Designing an antibody against a tautomerase family protein

An aspartate on a loop, just past the end of a helix, marks the site where this antibody Fv meets its target, a tautomerase family protein from an Acidobacteriota bacterium. Every structure and binding effect described here is computed, and none is measured.

Target sequence: MPLVKLYLRKGKSPEYVRSVADAVHEALVAAANVPADDRFQIIQQLEDDRLIAHPTYGGVNRSRDLIMVEITLNSGRTVEIKKNLYAEIVSRMGRAADVRPDDVLISLVEVSKENWSFGGGRATYAG

Starting antibody: VH: QVQLVQSGAEVKKPGASVKVSCKAFGYTFTSSRIHWVRQAPGQGLEWVGNIKPANGSTNYAQKFQGRVTMTRDTSISTAYMELSRLRSDDTAVYYCARGVAITGSLDIWGQGTMVTVSS VL: DIQMTQSPSSVSASVGDRVTIACRASESILKYLNWYQQRPGKAPQLLIYAASNLQSGVPSRFSGSGSGTDFTLTINSLQPEDFATYYCQQGFRFTLTFGGGTKLEIK

Numbering runs sequentially along each chain, without an antibody scheme. In the starting model, that aspartate, the target's Asp98, meets heavy-chain Arg33 and Asn59, while the backbone of heavy-chain Ala101 and Ile102 hydrogen-bonds to the target's Arg95. Light-chain Leu30, Tyr32 and Phe92 lie along the helix, and light-chain Arg93 and Phe94 reach the loop. Each round compares one mutation with the current lead, the best design so far.

1. What is the verdict on heavy-chain lysine 52 to arginine? Favourable: predicted binding improves, and the variant becomes the current lead. In CDR-H2, the lysine only grazes the target's Ala96. Arginine hydrogen-bonds to the backbone of the target's Arg95 and Ala96 and forms a salt bridge with Asp98. Its broad guanidinium group probably suits a helix end, where backbone carbonyls lie exposed. Heavy-chain Arg33 also gains a hydrogen bond to the target's Gly94 backbone and settles against Arg95.

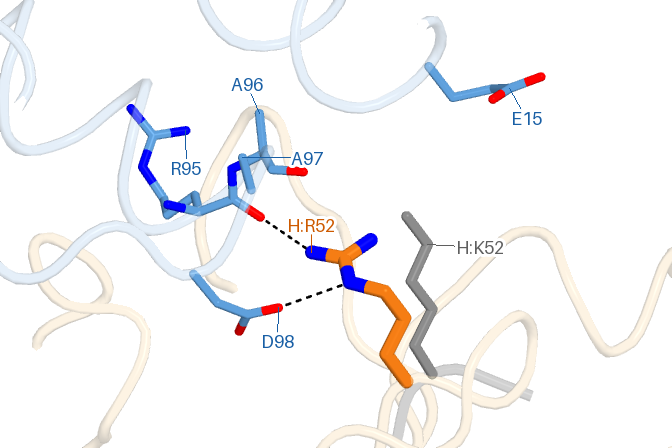
Heavy-chain lysine 52 (gray) to arginine (orange), with the target's Glu15, Arg95, Ala96, Ala97 and Asp98 in blue. Throughout, dashed lines are the polar contacts of just the one model drawn; the discussion ignores those that don't recur across predictions.

2. Does changing heavy-chain arginine 52 to serine make the antibody bind more tightly or more loosely? Far more loosely, by prediction, so Arg52 stays. The variant has no reliable modelled position on the target. Serine is short and uncharged, and presumably cannot replace the salt bridge to the target's Asp98 or reach the backbone of Arg95 and Ala96.

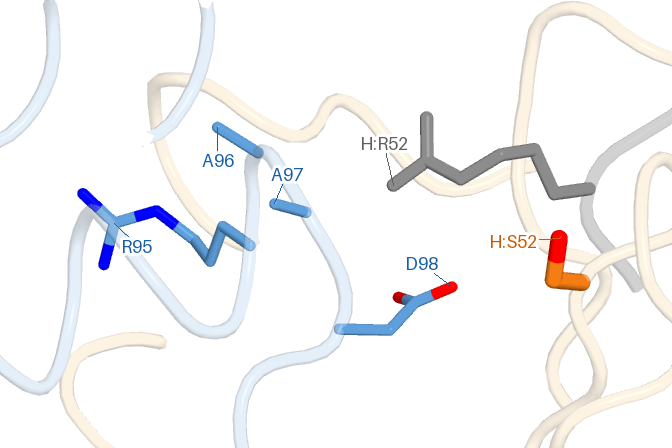
Heavy-chain arginine 52 to serine, beside the target's Arg95, Ala96, Ala97 and Asp98.

3. Is heavy-chain arginine 33 to serine worth pursuing? No, it is predicted to bind far worse, and the current lead stands. From CDR-H1, the arginine pairs with the target's Asp98, rests against Arg95 and hydrogen-bonds to the backbone of Gly94 and Arg95. No trustworthy complex emerges with serine, which probably lacks the reach and charge for these jobs.

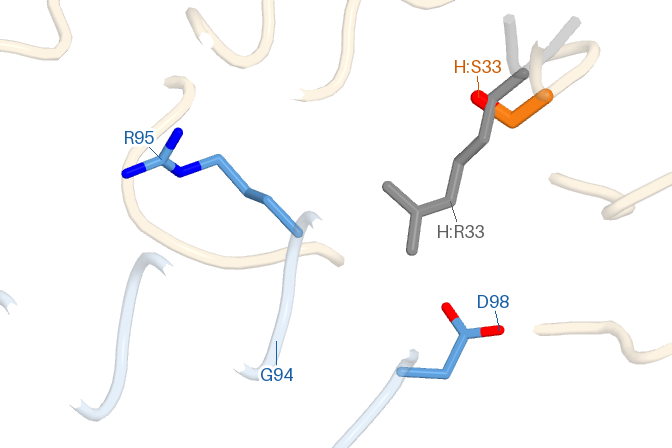
Heavy-chain arginine 33 to serine, with the target's Gly94, Arg95 and Asp98.

4. How does predicted affinity change with light-chain leucine 30 to serine? It falls sharply, so the leucine is kept. This CDR-L1 residue lies against the target's Asn84, Ala87 and Glu88, at the other end of the site from Asp98. The variant cannot be placed with confidence, but a small polar side chain would plausibly leave this stretch of helix uncovered.

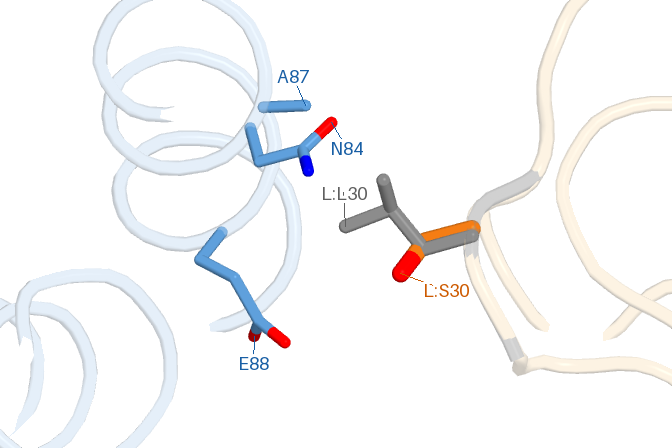
Light-chain leucine 30 to serine, laid onto the earlier design's pose beside the target's Asn84, Ala87 and Glu88.

5. If the current lead acquires light-chain phenylalanine 94 to tyrosine, which way does binding move? Upward, according to the prediction, and the mutation is carried forward. In CDR-L3, phenylalanine touches the target's Gly94, Asp98 and Val99. Tyrosine keeps Gly94 and Asp98 and makes no new hydrogen bond, so the contacts do not explain the gain. A ring with a polar tip may simply suit these charged surroundings.

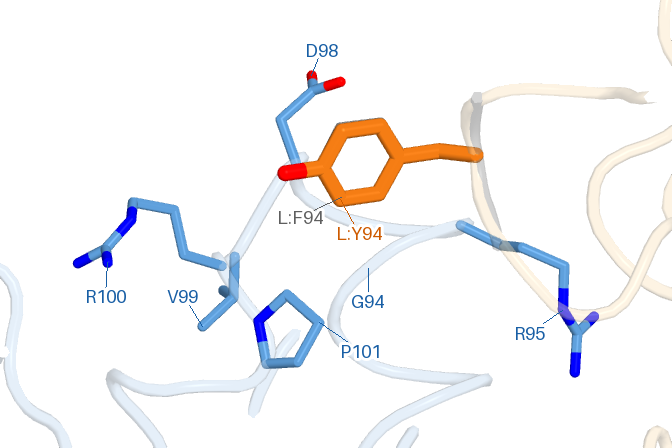
Light-chain phenylalanine 94 to tyrosine, near the target's Gly94, Arg95 and the loop from Asp98 to Pro101.

6. Is there any binding penalty from heavy-chain isoleucine 102 to glutamate? None; the prediction is a bonus, and Glu102 joins the current lead. This CDR-H3 position hydrogen-bonds to the target's Arg95 through its own backbone both before and after, so no new contact accounts for the result. One possibility is that a negative charge is welcome near the target's Arg92 and Arg95.

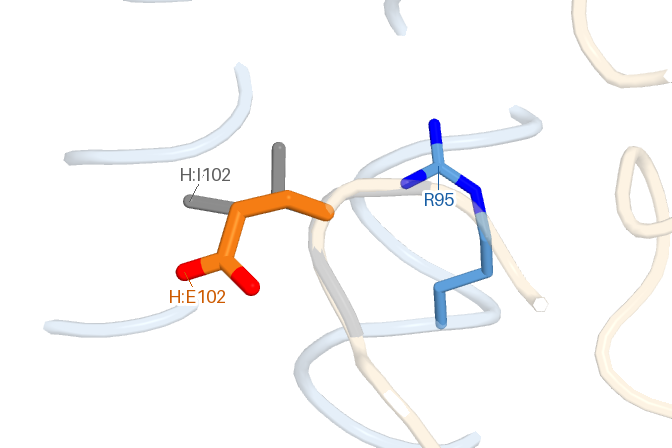
Heavy-chain isoleucine 102 to glutamate, beside the target's Arg95.

7. What is the verdict on light-chain tyrosine 94 to leucine? Unfavourable, with weaker predicted binding, so tyrosine remains. In the model of the current lead, the ring spreads across the target's Gly94, Asp98, Val99 and Arg100, whereas leucine reaches only Asp98. Phenylalanine also covers more than leucine does, which suggests that a broad, flat side chain matters more here than hydrophobicity alone.

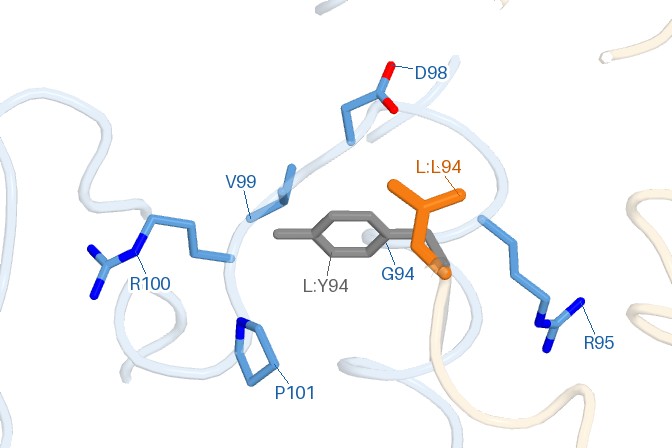
Light-chain tyrosine 94 to leucine, near the target's Gly94, Arg95 and the loop from Asp98 to Pro101.

8. Is binding tighter or looser with heavy-chain arginine 52 to lysine? It is predicted to be looser, and arginine holds its place. Lysine keeps a hydrogen bond to the target's Ala96 backbone but gives up the Arg95 backbone and the Asp98 salt bridge. Heavy-chain Arg33 also loses its bond to the target's Gly94 and its packing against Arg95. A new salt bridge from heavy-chain Glu102 to the target's Arg92 apparently cannot compensate. With serine faring worse still, position 52 seems to reward length and positive charge, and arginine's shape on top of those.

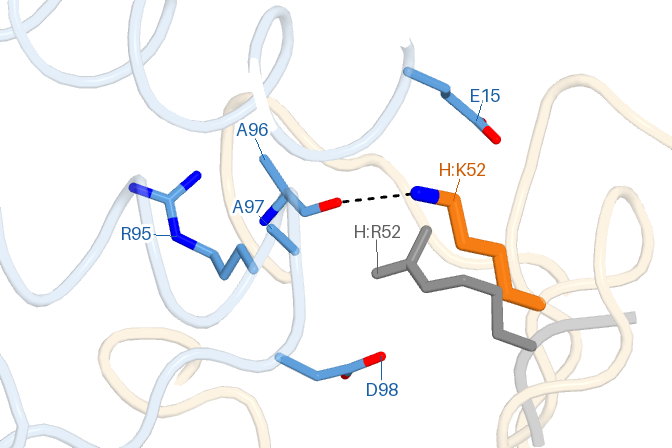
Heavy-chain arginine 52 to lysine, with the target's Glu15, Arg95, Ala96, Ala97 and Asp98.

9. Is light-chain arginine 93 to lysine worth taking further? No, predicted binding is much weaker, and the mutation is dropped. This CDR-L3 arginine leans on the target's Pro101, and the lysine variant finds no dependable placement. So modest a contact does not explain so large a loss, although positive charge alone is evidently not enough.

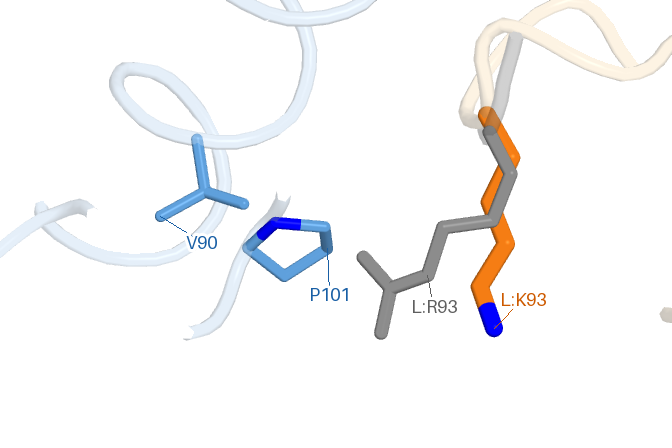
Light-chain arginine 93 to lysine, beside the target's Val90 and Pro101.

10. What happens to predicted affinity with heavy-chain asparagine 59 to lysine? It falls, leaving the current lead unchanged. The CDR-H2 asparagine hydrogen-bonds to the target's Asp98, while lysine merely rests against it, with no salt bridge despite the opposite charges. Heavy-chain Arg33 and Arg52 already engage that aspartate, so another long, positive side chain may be crowded or repelled.

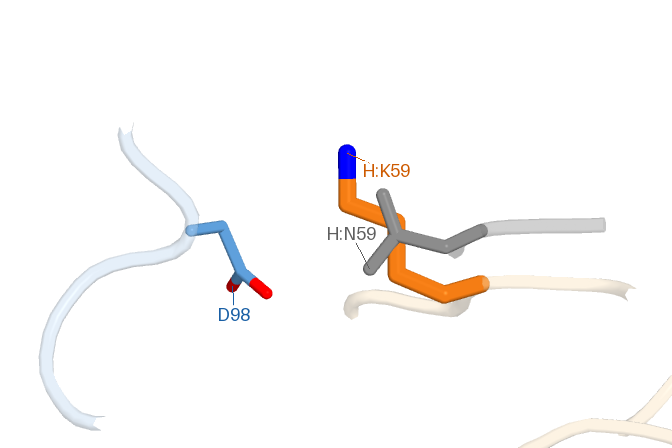
Heavy-chain asparagine 59 to lysine, beside the target's Asp98.

11. Suppose the current lead takes on heavy-chain arginine 33 to glutamate: where does binding go? Steeply downward, by prediction, so Arg33 is retained. The variant yields no convincing complex. Glutamate would face the target's Asp98 with a like charge and could not donate hydrogen bonds to the Gly94 and Arg95 backbone. Since neutral serine also fares badly, losing the arginine may be damaging enough without any repulsion.

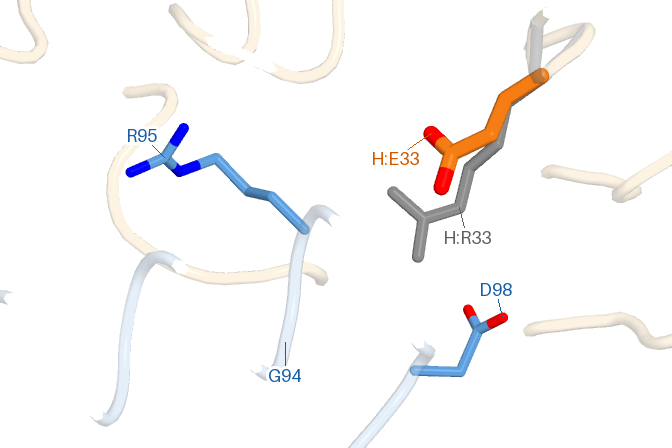
Heavy-chain arginine 33 to glutamate, laid onto the earlier design's pose with the target's Gly94, Arg95 and Asp98.

12. Is there any binding penalty from light-chain tyrosine 32 to arginine? Yes, a large one is predicted, and the tyrosine stays. From CDR-L1, it hydrogen-bonds to the target's Glu88, Arg92 and Arg95 and nestles against Glu88 and Arg95. How the variant would sit is uncertain. Arginine could in principle pair with the target's Glu88, but it removes the ring and probably brings positive charge too near Arg92 and Arg95.

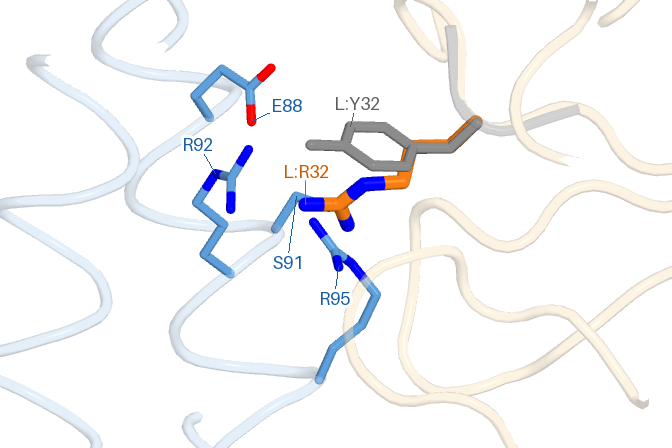
Light-chain tyrosine 32 to arginine, laid onto the earlier design's pose among the target's Glu88, Ser91, Arg92 and Arg95.

13. Does light-chain phenylalanine 92 to serine merit pursuing? No, it is expected to bind far worse, and it is set aside. This CDR-L3 phenylalanine covers the target's Ala87 and Ser91, and its backbone hydrogen-bonds to Ser91. The variant has no well-defined binding arrangement. Serine could still offer the same backbone bond, so the likelier loss is the ring lying over those small helix residues.

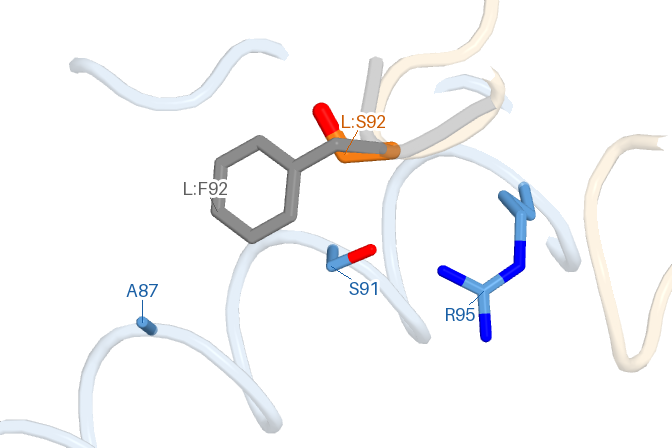
Light-chain phenylalanine 92 to serine, with the target's Ala87, Ser91 and Arg95.

14. How does predicted affinity respond to heavy-chain threonine 103 to isoleucine? It drops, and the current lead keeps threonine. Either residue only brushes the target's Arg95, so the contacts offer no explanation. The bulkier, nonpolar side chain might disturb CDR-H3, whose backbone helps hold that arginine.

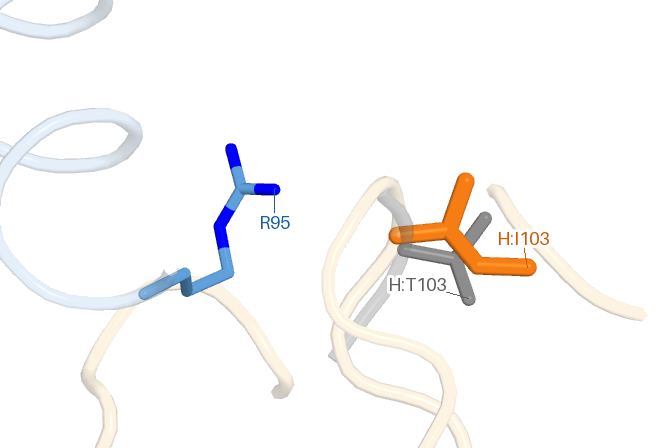
Heavy-chain threonine 103 to isoleucine, beside the target's Arg95.

15. Were the current lead to acquire light-chain leucine 30 to aspartate, which direction would binding take? A long way down, the prediction says, so Leu30 remains. No credible fit to the target is found. Aspartate would replace leucine's nonpolar contact with the target's Asn84, Ala87 and Glu88, and put a negative charge beside Glu88. Serine suffers a large loss too, which points to lost packing as the shared cause.

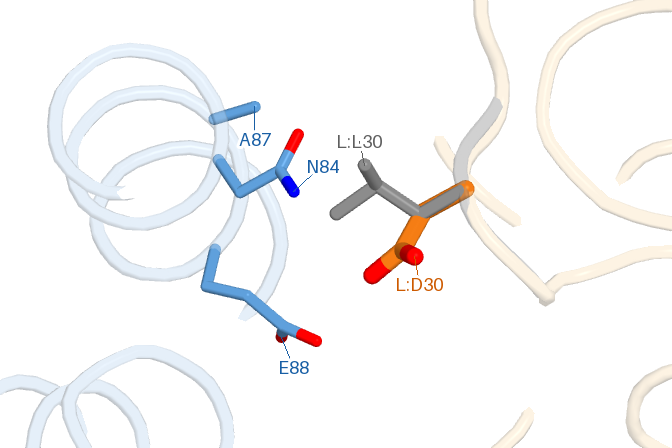
Light-chain leucine 30 to aspartate, laid onto the earlier design's pose beside the target's Asn84, Ala87 and Glu88.

The best design of the series is the one from round 6, combining heavy-chain Arg52 and Glu102 with light-chain Tyr94. It is predicted to bind far better than the starting antibody, and its modelled interface carries moderate confidence.

Final antibody: VH: QVQLVQSGAEVKKPGASVKVSCKAFGYTFTSSRIHWVRQAPGQGLEWVGNIRPANGSTNYAQKFQGRVTMTRDTSISTAYMELSRLRSDDTAVYYCARGVAETGSLDIWGQGTMVTVSS VL: DIQMTQSPSSVSASVGDRVTIACRASESILKYLNWYQQRPGKAPQLLIYAASNLQSGVPSRFSGSGSGTDFTLTINSLQPEDFATYYCQQGFRYTLTFGGGTKLEIK

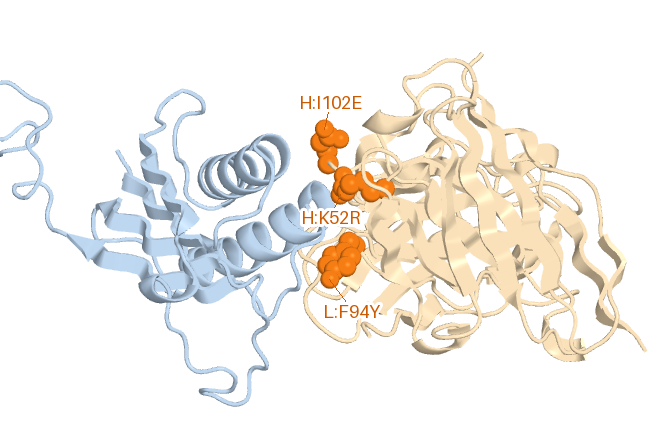
The whole final complex, with the target pale blue, the antibody pale orange and the side chains that differ from the start as orange spheres.

What, then, does this target want from a binder? Around its Asp98 and the adjoining helix end, the predictions favour arginines at heavy-chain 33 and 52, each engaging both the carboxylate and the backbone, with a neutral hydrogen-bonding asparagine at heavy-chain 59. Near the target's Arg95, they prefer glutamate at heavy-chain 102 and threonine at 103 over isoleucine, for reasons the contacts leave open.

Along the helix, they favour nonpolar cover from light-chain Leu30 and Phe92, with the ring and hydroxyl of light-chain Tyr32 among the target's charged side chains. At the loop, they favour light-chain Arg93 and an aromatic ring at light-chain 94, preferably tyrosine. They argue against shrinking the large contact residues to serine, treating lysine as a stand-in for arginine, placing acids against the target's Glu88 or Asp98, and adding positive charge where arginines already cluster.